The target was the acyl carrier protein from Sphingomonadales.

Target sequence: MSSDPQTGSVVETSATDTDATLRAILRDVLALDAAKVASFDADTGLFGYLPELDSMAVAGLLTEMEDRLDIIIDDDEVDGEMLETYGALLAFSEAKRGQ

Starting minibinder: GPPRRVRIRVILLPLRDARGEPVLLLIEFVIVRSDGGPHQYFPPPAARIPPFDEETERRVREEARREAEELARRLAQ

Backbone model:
């Protein structure tokens, strides 16, 4: 069995880890293809652009972000800018993890 | 075992309607979490409401939260 990679990783930048984790969250919450989520860039539209990201999916997204990124998201921090593009969501996530 | 955890979220998202006019989407839900279990979400939102100043938005959020708390109490029975 070759599934013991947790030791030996020398790259632990929060930005890289956050980006990978956020893509996994979006893939899981929205049931999207891994290839589709891998293709997201900073300008990829999210809320209001992806039909999969409805109001219920927003609830799931925020919950998974808190759990998997180990952050706390207050209701008044959630706005249209944060959810508009992948880049904005990633920047929010990185800022919360830096606190 | 530990008790079930309840989280209430009330979110106001600015949108534009089909005519390009600003509206707010009010999203409210009660999230119930069990140890090791999946989250349950109650109920789906929401209302499209006219935009308000910050104090009015805070009051709308407080009212929606009070309603969600009542729902949470009913779900806990």
């Amino acid at each position: 069995m070759s599934s013991d990679p947790q030791t030996g990783s020398v790259v632990e930048t929060s930005a890289t880890d956050t980006d990978a984790t956020l893509r996994a969250i979006l893939r899981d919450v929205l049931a999207l293809d891994a290839a589709k989520v891998a293709s997201f860039d900073a300008d990829t539209g999210l809320f209001g652009y992806l039909p999969e990201l409805d109001s219920m999916a927003v609830a799931g997204l925020l919950t998974e972000m808190e759990d998997r990124l180990d952050i706390i998201i207050d209701d008044d921090e959630v706005d249209g800018e944060m959810l508009e593009t992948y880049g904005a969501l990633l920047a929010f996530s990185e800022a919360k993890r830096g606190q | 075992g530990p008790p079930r955890r309840v989280r209430i979220r009330v979110i106001l998202l600015p949108l534009r309607d089909a005519r390009g006019e600003p509206v707010l989407l009010l999203i409210e839900f009660v999230i119930v979490r069990s140890d090791g279990g999946p989250h349950q979400y109650f109920p789906p939102p929401a209302a499209r409401i006219p935009p308000f100043d910050e104090e009015t938005e805070r009051r709308v959020r407080e009212e929606a939260r009070r309603e969600a708390e009542e729902l949470a109490r009913r779900l806990a029975q």

All the structures and outcomes here were computed from models of the complex, and none was measured.

With I8P, the binder was expected to bind much more tightly, and this variant became the parent. Position 8, in the binder's first strand, only grazed target D75 as either residue. The changes came around it: binder I11 gained packing against target L62 and D75, and binder P3 against target E66, while binder R9 stopped packing against target L62 and D75, and binder P14 eased off target G80. Proline restricts the backbone, so it may have settled the strand in a better position.

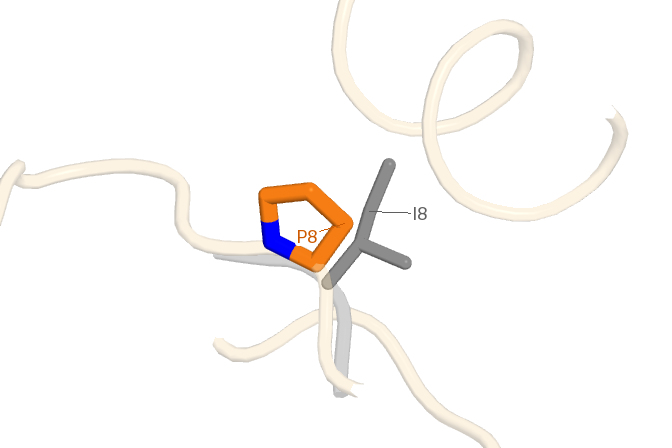
I8P in close-up, with the old side chain gray and the new one orange; target residues, blue in close-ups, are too distant to appear here. Dashes in these pictures mark polar contacts in a single prediction; the text goes by what most predictions agree on, which may be fewer bonds.

The calculations indicated that R9Q+A47N strongly disfavored complex formation, leaving no reliable binding pose. In the parent, first-strand R9 formed salt bridges with target E66 and D75 and hydrogen-bonded to the backbone of target I73, whereas loop residue A47 had no stable contact. Neutral glutamine cannot form those salt bridges, which made R9Q the likelier cause, though the swaps were not separated.

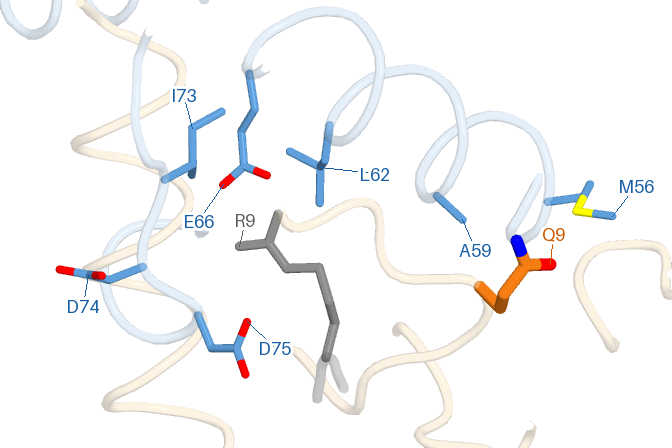
R9Q, shown with target residues including E66, I73 and D75.

With P14V in place, the binder was predicted to bind far worse than the parent, and it could not be placed with confidence. Binder P14, in the first strand, only brushed target G80, so direct contact explained little. In this parent, the backbone shape set by proline may have mattered more.

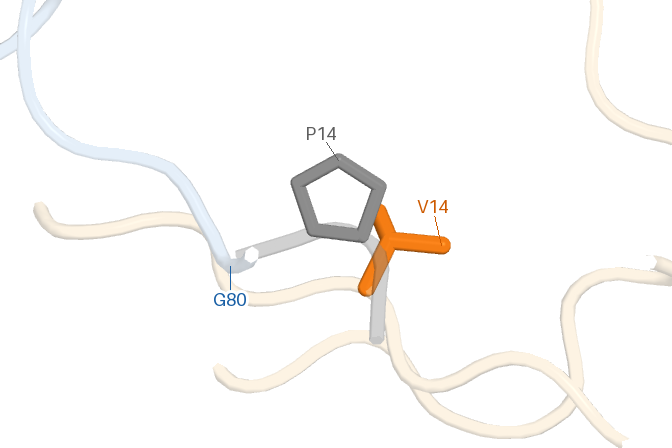
P14V beside target G80.

Carrying I27M+R33H, the binder formed a weaker modelled interaction than the parent. Methionine in the second strand lay against target S55 and V58, just as isoleucine had. In the binder's loop, however, R33 had salt-bridged to target E66 and D67, and the shorter, mostly neutral histidine merely skimmed target T63. Binder P3 also lost target E66, while binder P14 and H39 gained packing against target G80 and T63, respectively. The lost charge pairs probably outweighed those gains, although I27M could have contributed.

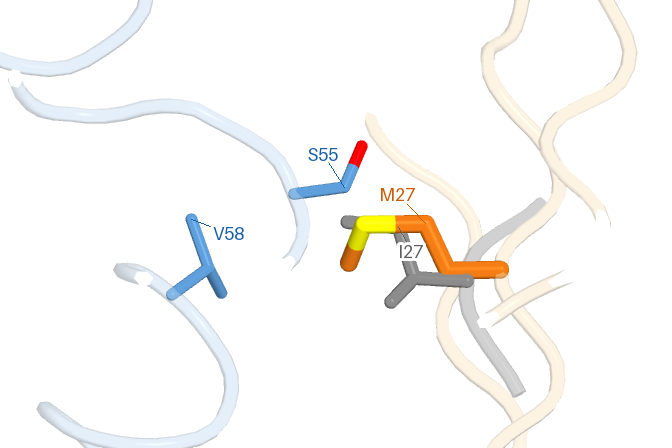
I27M with target S55 and V58.

With I27G+A47G, the binder was expected to bind much less tightly, and no dependable pose emerged. Glycine removed the side chain that binder I27 had rested against target S55 and V58, while binder A47 had no lasting contact to lose. Both the missing hydrophobic surface and the added backbone flexibility could have hurt.

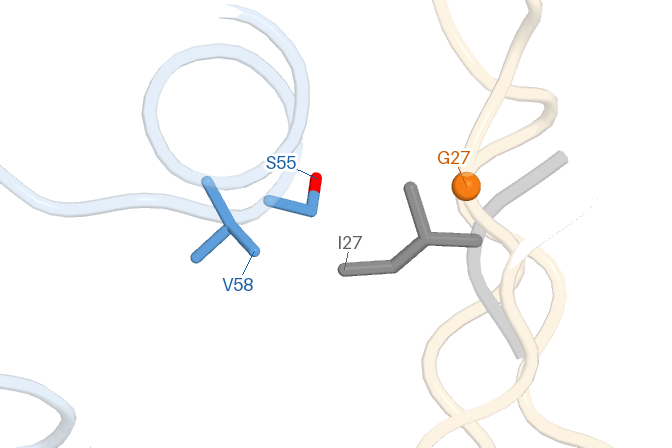
I27G with target S55 and V58.

The calculations indicated that V10I+A47S disfavored complex formation. Binder position 10, in the first strand, kept its backbone hydrogen bond to target D75, and loop position 47 still made no steady contact. A backbone bond gains nothing directly from a larger side chain, but the contacts did not explain the decline.

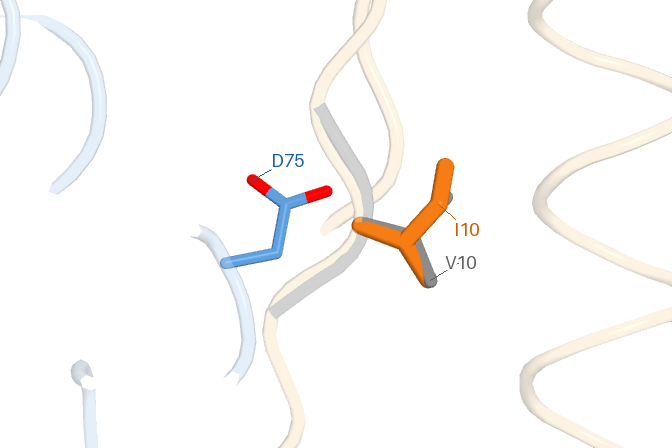
V10I next to target D75.

R9K made the predicted binding far worse, with no trustworthy placement on the target. Lysine kept the positive charge but lacked arginine's broad guanidinium group, which can donate hydrogen bonds in several directions. Binder R9 had engaged target E66, D75 and the I73 backbone together, so this site appeared to need arginine's reach and geometry as well as its charge.

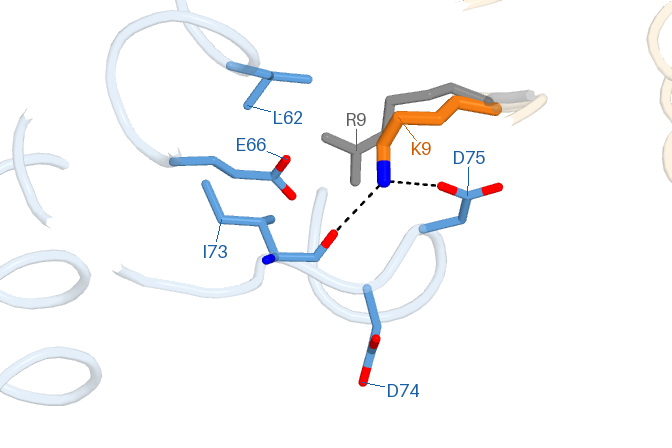
R9K among target L62, E66, I73, D74 and D75.

Carrying E28G+A47S, the binder formed a stronger computed interaction, and both swaps joined I8P in the parent. Neither second-strand position 28 nor loop position 47 held a stable target contact before or after, but binder P14 now packed against target G80. Removing a negative charge might have helped against this acidic target. Still, A47S had otherwise appeared only alongside V10I, so neither swap could take sole credit.

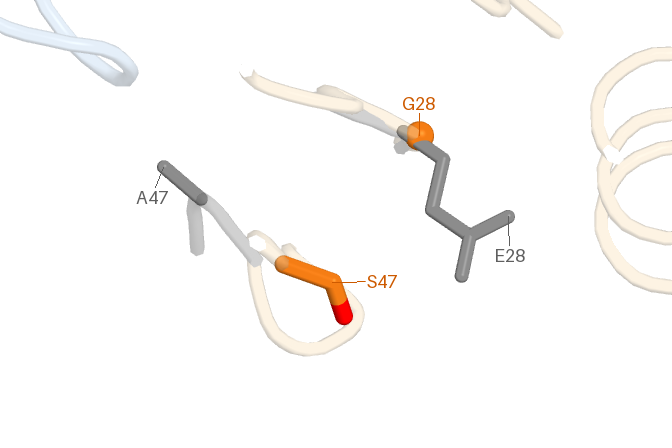
E28G+A47S, with no target residue near enough to draw.

With P14V+E62A, the binder was expected to bind much less tightly than the new parent, and its pose became uncertain. Binder P14 had been resting against target G80, while E62, in the binder's helix, had no persistent target contact. The earlier P14V result suggested that the proline was the more costly loss.

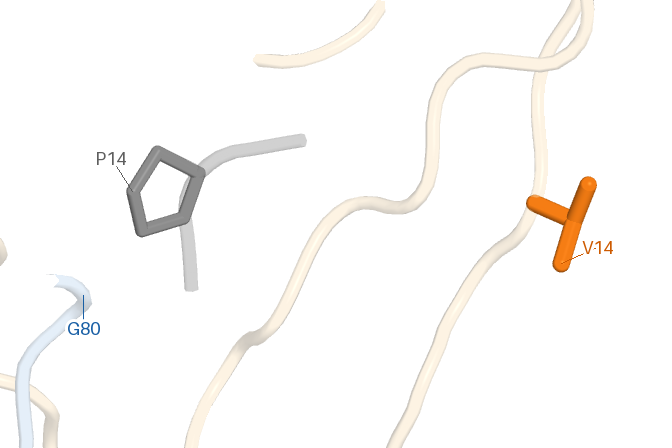
P14V, from P14V+E62A, near target G80.

The calculations indicated that L15I strongly disfavored complex formation, and they yielded no convincing pose. Binder L15, in the first strand, had leaned on the aromatic target residue F47. Isoleucine is similarly hydrophobic and the same size, but it branches closer to the backbone, so side-chain shape was probably what mattered here.

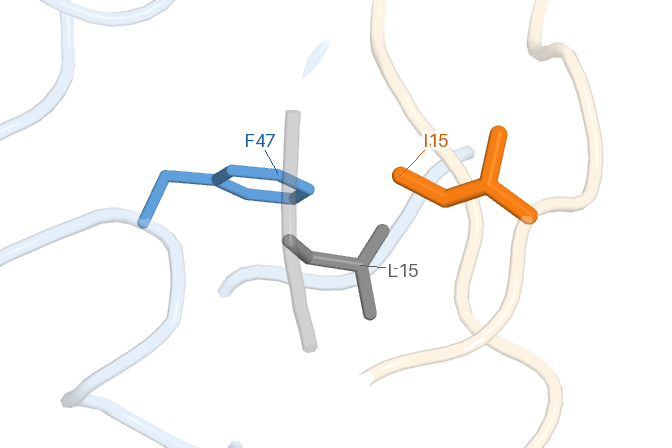
L15I beside target F47.

With P14V alone in this parent, the binder was predicted to bind far worse, again without a reliable pose. E62A was therefore not needed for a large drop. In this background, valine may have disturbed the local backbone along with the packing against target G80.

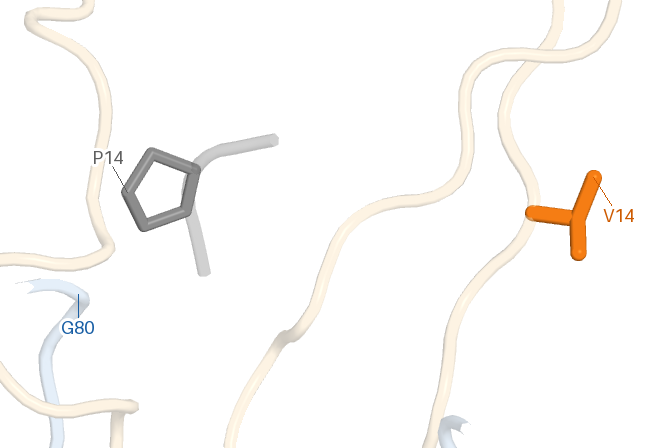
P14V laid onto the parent's pose, with target G80.

Carrying R65N, the binder formed a much weaker modelled interaction and had no well-defined position on the target. R65 had reached from the binder's helix to form a salt bridge with target D75, the same aspartate held by binder R9 and the V10 backbone. Asparagine is short and uncharged, so the swap likely removed the helix's anchor on the target.

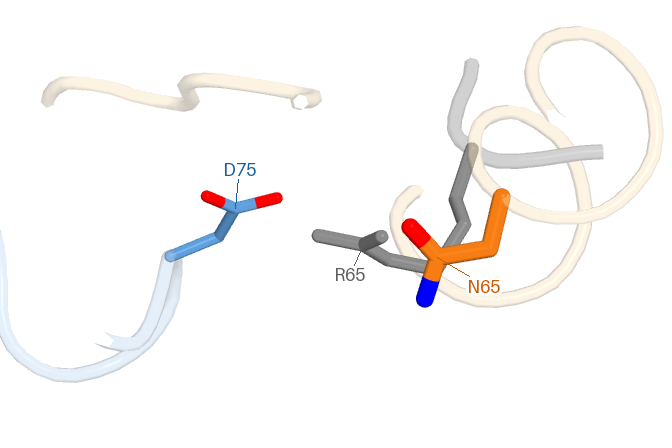
R65N with target D75.

With E67A, the binder was expected to bind much less tightly. This position in the binder's helix made no lasting target contact as either residue, so the contacts left the result unexplained. The glutamate may have supported the binder's own fold. Whatever the cause, removing negative charge was no general recipe against this acidic target.

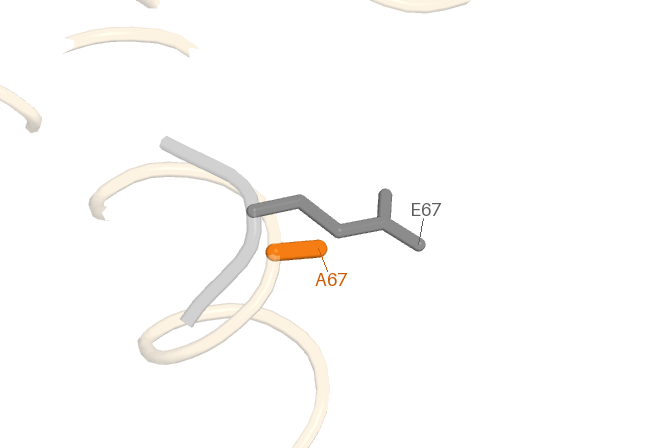
E67A, with no target residue close enough to appear.

The calculations indicated that G1R+L26P strongly disfavored complex formation, and the binder's placement became unreliable. Binder G1, at the chain's tip, had only grazed target I72, and binder L26 had no regular target contact. However, L26 sat in the second strand between L25 and I27, both of which faced the target. Proline lacks the backbone NH used in strand pairing and could have distorted that stretch, though an effect of G1R could not be excluded.

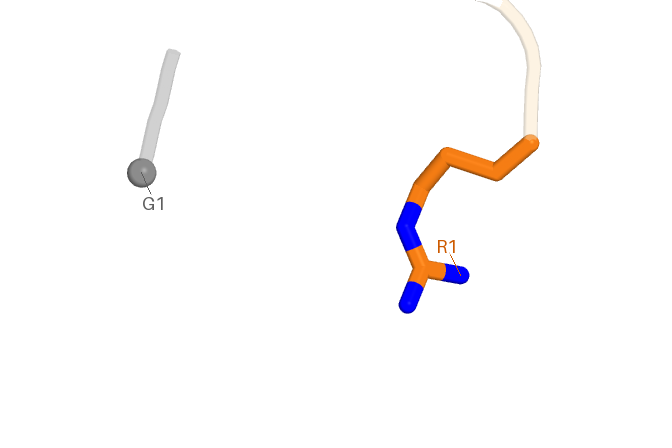
G1R, with no target residue within drawing distance.

With P50L in place, the binder was predicted to bind better, and the swap was kept in the parent. Position 50, in the binder's fourth strand, had no stable target contact as either residue. In the nearby binder loop, P45 gained packing against target A59, and S47 gained a backbone hydrogen bond to target S55. Meanwhile, binder P3, L13 and L15 lost packing against target I72, V58 and F47, respectively. Replacing the rigid proline may have let the loop settle against the target's helix.

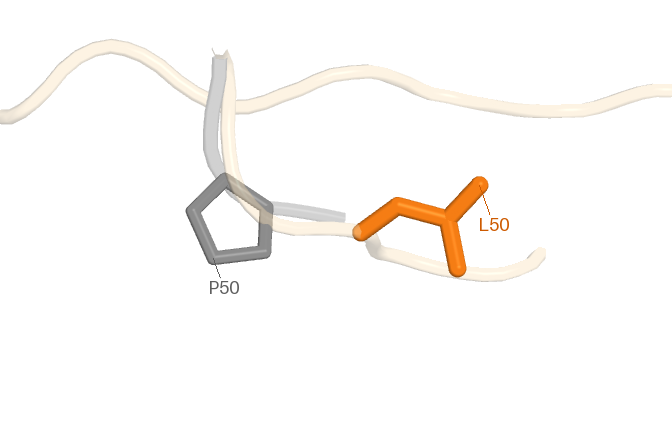
P50L, with no target residue near enough to show.

Carrying L13M+P14V, the binder formed a stronger computed interaction than the parent, and both swaps were carried forward. First-strand M13 lay against target F47, V78, D79 and L83, as leucine had. Binder V14 gave up proline's faint touch on target G80, and binder P3 regained target I72. Flexible methionine may have fitted the largely hydrophobic patch better, or accommodated a backbone shift caused by valine. P14V had been very costly in earlier parents, so its effect seemed to depend on context, but L13M, the inherited P50L or both could have made the difference.

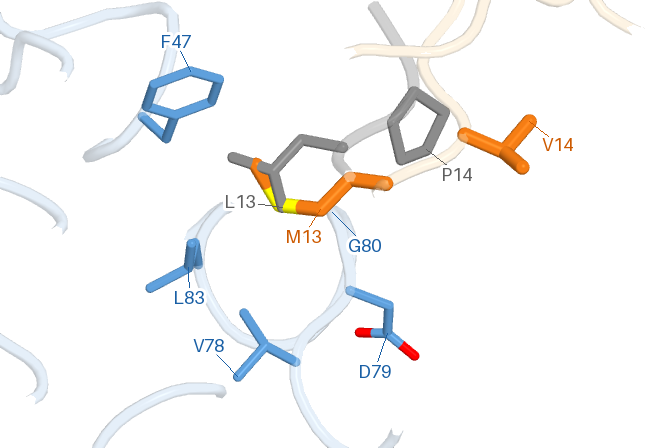
L13M+P14V with target F47, V78, D79, G80 and L83.

With I11L+S47T, the binder was expected to bind much less tightly, and no credible pose remained. First-strand I11 had nestled against target L62, D75 and V78, while loop residue S47 made the backbone hydrogen bond to target S55. Leucine moves the side-chain branch outward, and threonine adds a methyl group beside the backbone. Either could have spoiled a close fit, and neither was tested alone.

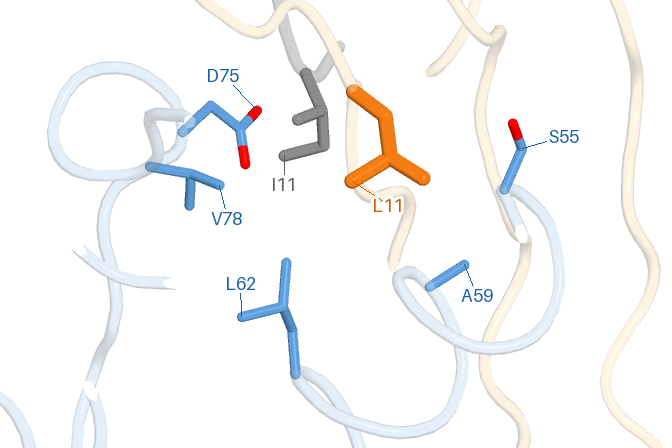
I11L among target residues including L62, D75 and V78.

The best design overall was the L13M+P14V variant, which carried I8P+L13M+P14V+E28G+A47S+P50L relative to the start. It was predicted to bind far better than the starting minibinder, with a confidently modelled interface.

Final sequence: GPPRRVRPRVILMVLRDARGEPVLLLIGFVIVRSDGGPHQYFPPPASRILPFDEETERRVREEARREAEELARRLAQ

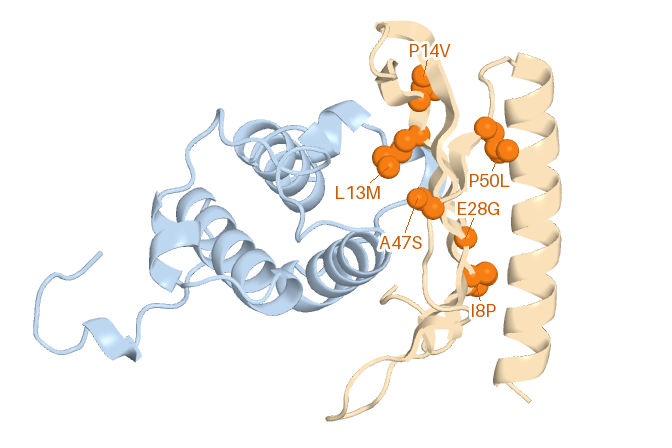
The whole final complex, with the target pale blue, the binder pale orange and the side chains that differ from the start as orange spheres.

Taken together, the predictions favored a binder that met this target's acidic residues with arginines: R7 on target E66, R9 on target E66 and D75, R33 on target E66 and D67, and R65 on target D75. Single swaps supported R9 and R65 most directly, and even lysine fell far short at position 9. Hydrogen bonds from binder R7 and R9 to the target I73 backbone, and from the binder V10 backbone to target D75, extended this network.

Beside it, the models favored closely fitted hydrophobic side chains: binder I11 against target L62 and V78, binder M13, L15 and L25 around target F47, and binder I27, F29, I31, Y41 and P45 along the target helix from S55 to T63. Positions with little direct contact mattered too, with proline preferred at binder position 8, leucine at 50 and glutamate at 67. The predictions argued against shortening the interface arginines or assuming that leucine and isoleucine were interchangeable. On the weaker evidence of paired swaps, they also discouraged proline at binder position 26 and glycine at 27. Valine at 14 was part of a favored design only alongside M13 and L50.